The target was ResA, a thiol-disulfide oxidoreductase from Poriferisphaera corsica, and the binder was a 91-residue minibinder.

Target sequence: MLIVLVAFAGCARQAPGFSAPMLRAGEVDREGRLVNDDEFVLSENRGKYVLVFFWMADSHLCRVQAGWVQRAWERFGGRDDFTVIGLSLDDNPSETIRFTEAAGMSFPQAYLGKWEFDQVRPAYGTRGVPAVFLVNPEGKIVGVNLRDGEILDVVTEQLKVGKK

Starting binder sequence: MSEEELEELTKKYKKLKKLYDEFQKIVDETLKTKGKKYGITEDQFLNILRLVQKKHPEYYISLDDIEDPNFEEKFKKNQDKILKLALKEIE

The site on the target included a helical stretch bearing H60, L61, V64, W68 and R71, which faced the binder's first helix. Nearby loops supplied R127, R147 and D148, while W115, E116 and R121 faced the binder's second helix. All structures here were modeled, so every effect on binding is a prediction rather than a measurement.

The first design combined Q24F and D43E, and its predicted affinity improved over the starting binder. In the first helix, F24 lay against the target's R127, as glutamine had. In the second, the longer E43 kept the salt bridge to the target's R121 and also reached P122. Nearby, the binder's N47 gained a hydrogen bond to W115, and K54 replaced R50 as the partner of the target's E116. Either edit could have been responsible, and both were carried forward.

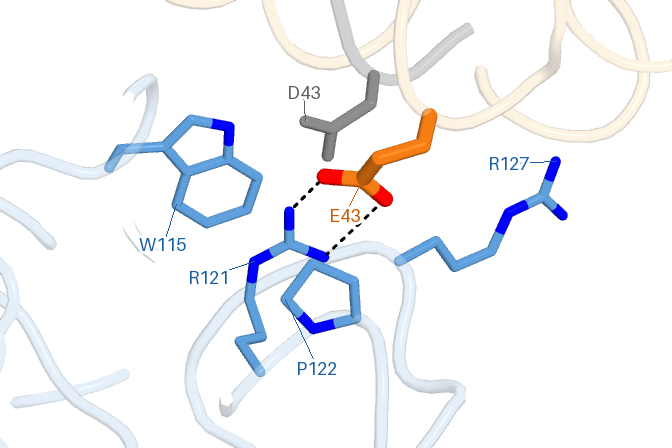
D43E near the target's W115, R121, P122 and R127, with the old side chain in gray, the new one in orange and target residues in blue. Dashes in these pictures mark polar contacts in a single prediction; the text counts only contacts that most of the models share.

The binder was next modified through L46F, and its computed affinity fell. Both side chains rested on the target's R127 from the second helix, but the binder's L51 lost touch with E116. The bulkier ring may have disturbed how this helix sat, and leucine stayed.

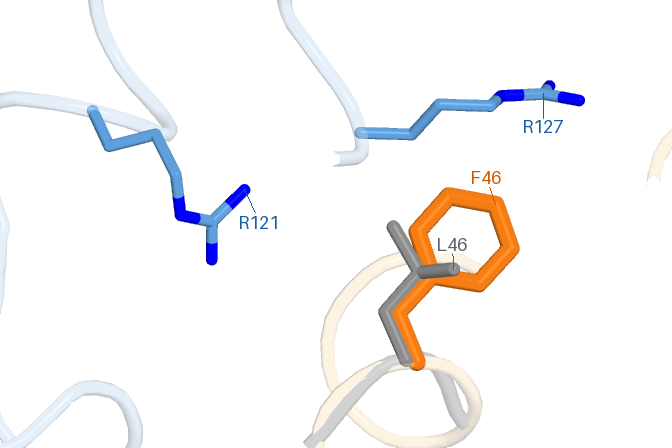
L46F beside the target's R121 and R127.

With E7D and N47A, the modeled grip was looser than that of the best design so far. The shorter D7 scarcely reached the target's W68, and alanine could not make N47's hydrogen bond to W115. The binder's E3 and L6 also lost their hold on R71. Shortening either side chain could have contributed.

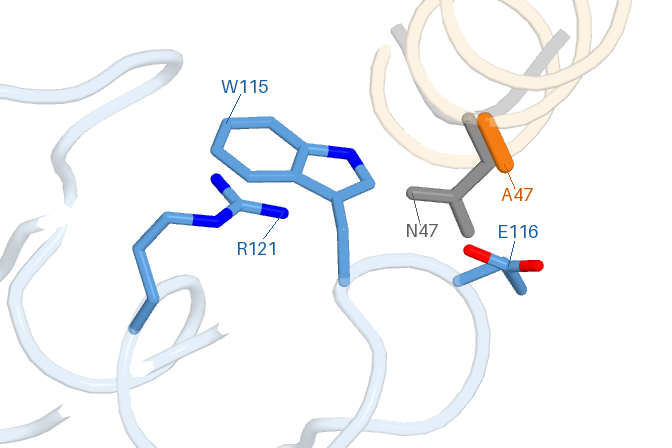
N47A with the target's W115, E116 and R121.

In silico, the affinity of the F24W and Y60L variant was on par with the best design so far. W24 still leaned on the target's R127, while L60, in a binder loop, gave up tyrosine's hydrogen bond and packing with the target's H60. That contact may have been dispensable, or tryptophan may have offset its loss. Neither edit was kept.

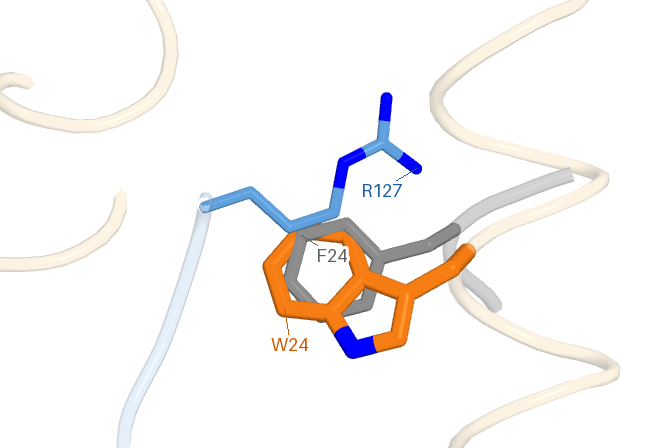
F24W against the target's R127.

The next edit was T10Y, and predicted affinity fell sharply. In the first helix, T10 had hydrogen-bonded to the target's W68 and nestled against D148. Tyrosine kept only the D148 contact. Although both residues carry a hydroxyl, tyrosine holds it much farther from the backbone, which probably put it out of position for W68.

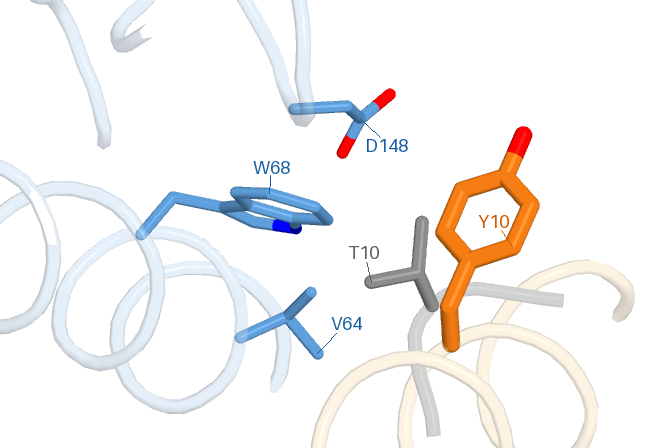
T10Y among the target's V64, W68 and D148.

The E7Y and Y60S variant's computed grip was looser than before. Y7 only grazed the target's W68, where glutamate had packed, and S60 made no lasting contact with H60. The whole binder also shifted, loosening its contacts with R71 and E116. Since the design containing Y60L had held steady, losing that tyrosine may not have been the whole explanation.

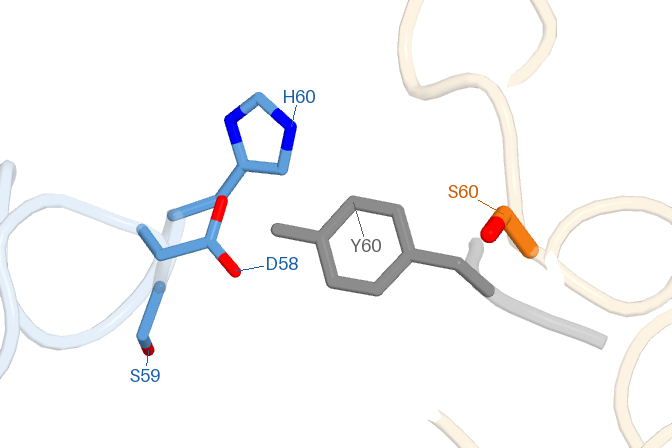
Y60S near the target's D58, S59 and H60.

For M1Y with D28Q, modeled affinity declined steeply. At the binder's tip, Y1 gained packing on the target's G67 and M105 and a backbone hydrogen bond to R71. However, neutral Q28 lost aspartate's salt bridge to R127, and the binder's L9 came away from V64. The lost charge pair was a plausible cause, though it was not tested alone.

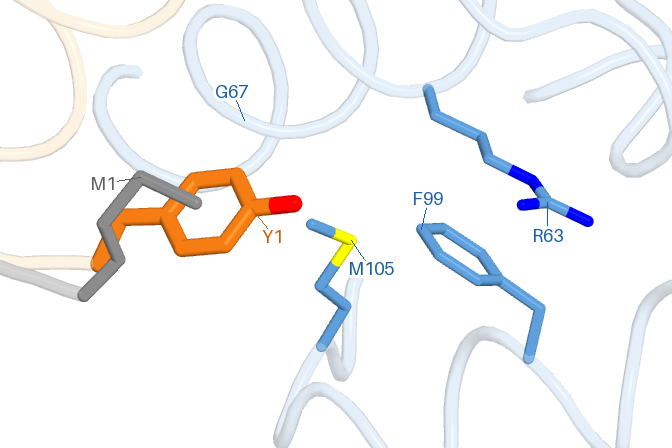
M1Y with the target's R63, G67, F99 and M105.

When the binder was modified through E43K, its predicted affinity fell. Lysine still touched the target's P122, but the salt bridge to R121 was gone. This single edit put a positive charge where an acid had paired with arginine, suggesting that charge mattered here beyond simple reach.

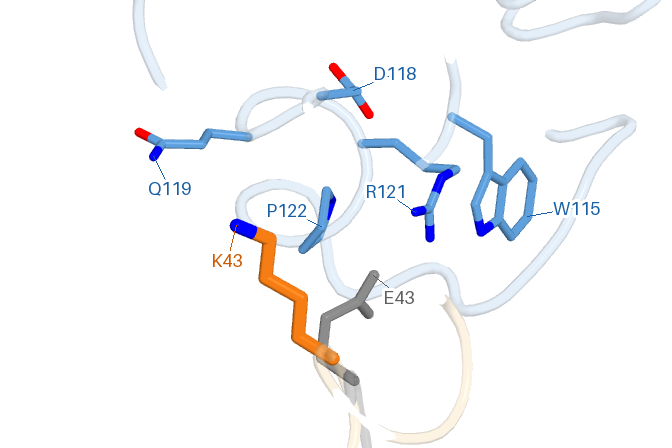
E43K near the target's W115, R121 and P122.

With K17E and F24L, the modeled grip was tighter than before. In the first helix, K17 had sat close to the target's R147, positive against positive. Glutamate turned that into a salt bridge while preserving the packing on L61 and R147. L24 still lay on R127, and the binder's K14 gained a salt bridge to D148. Relieving the repulsion was the likelier explanation, although the edits were not separated. Both entered the best design so far.

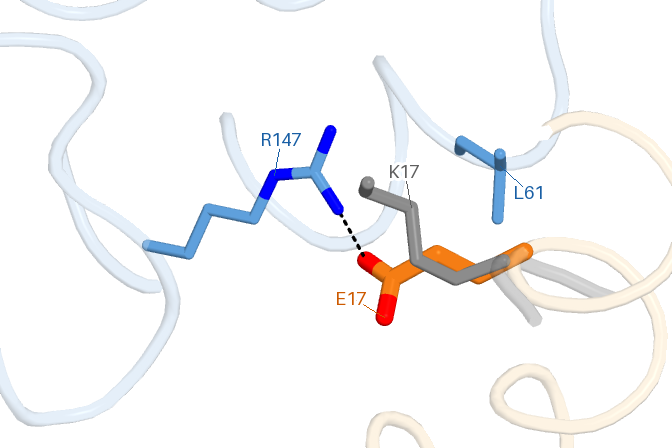
K17E beside the target's L61 and R147.

In silico, the E3A and L16Q variant's affinity declined relative to the best design so far. Alanine removed E3's salt bridge to the target's R71. Farther along the first helix, L16 had covered H60 and L61, whereas polar glutamine touched only L61. Either the lost charge pair or the poorer hydrophobic cover could have accounted for the decline.

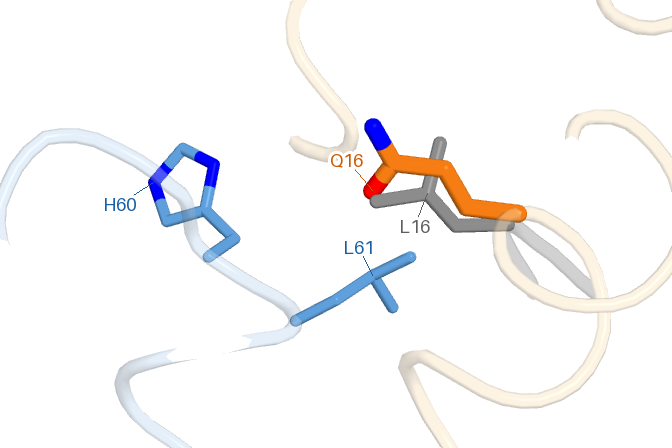
L16Q next to the target's H60 and L61.

The binder was then modified through T10S and L24W, and its computed affinity held steady. Serine lost threonine's packing on the target's V64, but kept the hydrogen bond to W68 and added another to D148. W24 again rested on R127. Set beside T10Y, this suggested that position 10 suited a small residue with a hydroxyl. Neither edit was adopted.

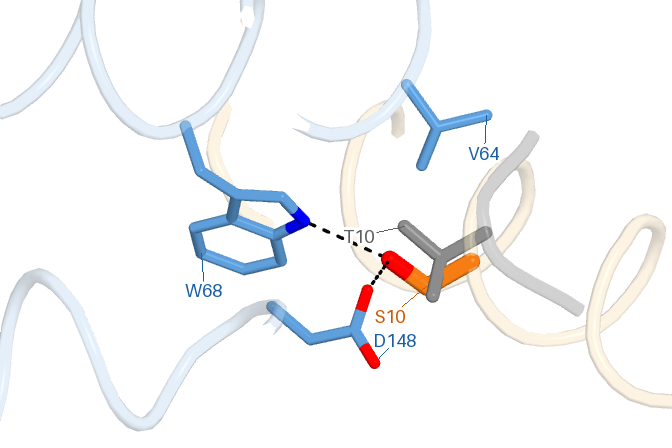
T10S among the target's V64, W68 and D148.

The predicted grip of the E43W and R50N variant was looser than before. Tryptophan spread over the target's P122, G125, T126 and R127 but gave up the salt bridge to R121. In the same helix, R50 had lain across M56 and W115 and paired with D58, and the shorter asparagine held none of these. The added packing apparently could not repay the losses.

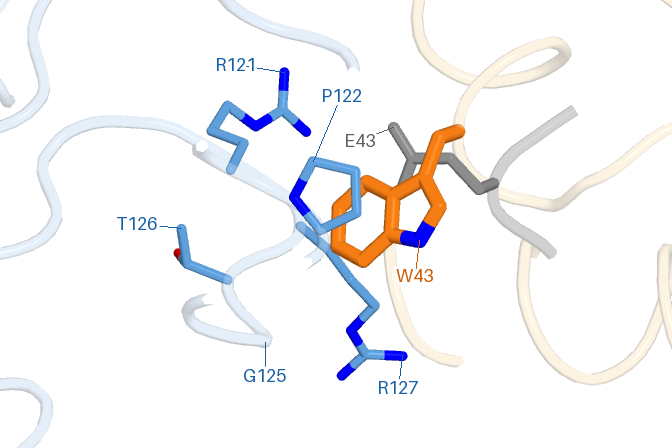
E43W with the target's R121, P122, G125, T126 and R127.

In silico, the S62T variant's affinity improved over the best design so far. This binder loop residue only brushed the target's H60, both before and after, so the contacts did not explain the gain. Threonine's branched side chain may have steadied the loop. The edit was carried forward.

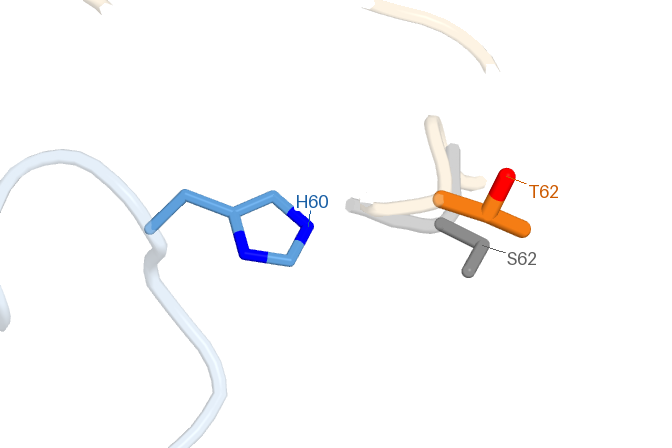
S62T near the target's H60.

With K76F, the binder's modeled affinity held steady. The position lay in the fourth helix, where neither lysine nor phenylalanine made lasting contact with the target. The ring had no target surface to cover, and the edit was dropped.

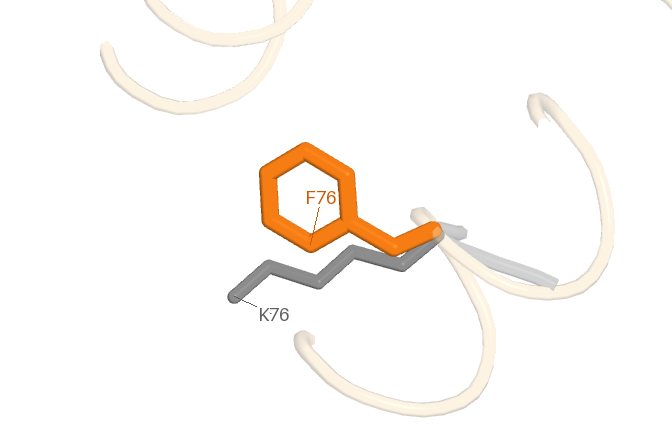
K76F, with no target residue close enough to be drawn.

The K32E variant's predicted grip was no tighter or looser than before. This position in the first helix did not engage the target with either charge, so the reversal presumably had no partner to act on. Lysine was retained.

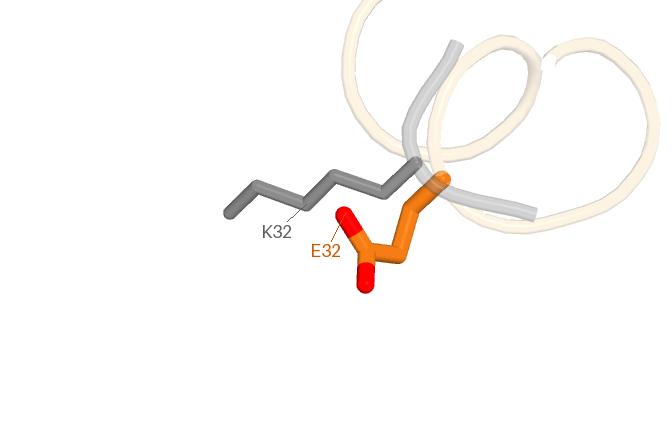
K32E, with no target residue within drawing range.

For E17L with Y20L, computed affinity dropped far below that of the best design so far. L17 still packed on the target's L61 and R147, and no longer placed a negative charge near D148, but it lost the salt bridge to R147. L20 settled against L61, which tyrosine had only skimmed, and the binder shifted as a whole. The result fitted a need for an acid at 17, though Y20L may have shared the blame.

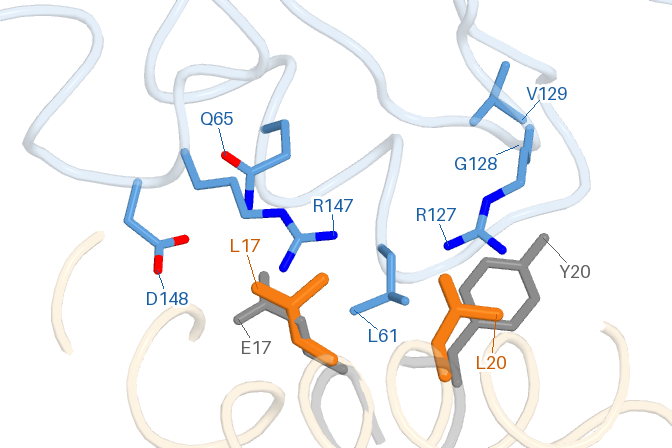
E17L and Y20L near the target's L61, R127, G128, R147 and D148.

The binder was modified through T10S and Y13L, and its predicted affinity fell. S10 again hydrogen-bonded to the target's W68 and D148. L13 kept tyrosine's contacts with H60 and V64 and added L61, so the contacts offered no clear explanation. Because T10S had been tolerated alongside L24W, suspicion fell on the loss of the aromatic ring at 13.

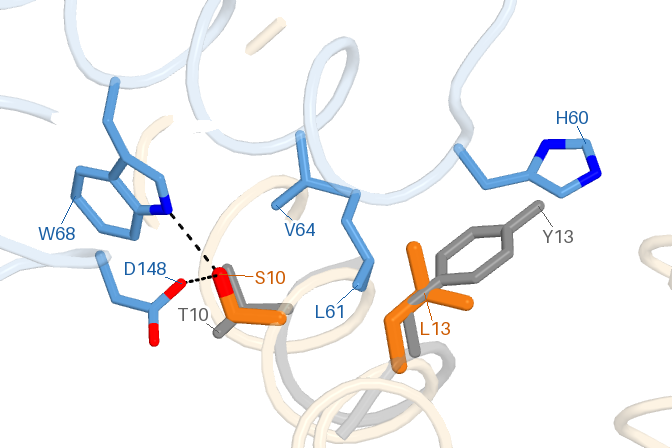
T10S and Y13L with the target's H60, L61, V64, W68 and D148.

The best design overall was the one completed by S62T, which differed from the start by K17E, Q24L, D43E and S62T. Its predicted binding was far better than the starting binder's, and its interface was modeled with confidence.

Final binder sequence: MSEEELEELTKKYKKLEKLYDEFLKIVDETLKTKGKKYGITEEQFLNILRLVQKKHPEYYITLDDIEDPNFEEKFKKNQDKILKLALKEIE

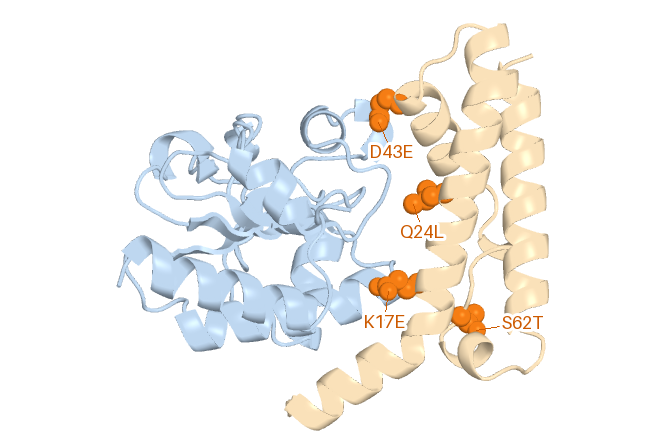
The final complex, with the target in pale blue, the binder in pale orange and side chains that differ from the start as orange spheres.

Taken together, the predictions favored a binder that met this target's arginines with acids: E17 for R147, E43 for R121 and probably D28 for R127. They also favored keeping a small hydroxyl-bearing residue at binder position 10 for the target's W68, with L6, L9, Y13 and L16 covering the helical surface from H60 to W68. In the second helix, the preferred arrangement had leucine at 46 against R127, N47 hydrogen-bonding to W115, and the long, basic R50 and K54 reaching the target's D58, D91 and E116. Threonine was favored over serine at 62, while position 24 appeared to accept several hydrophobic side chains against R127.

The predictions argued against large rings at 10 or 46, a positive charge facing R121 or R147, and trading salt bridges for extra packing. The edits at 32 and 76, away from the interface, brought no predicted benefit. Many of these preferences came from paired edits, so the firmest were those tested alone, at 10, 43, 46 and 62.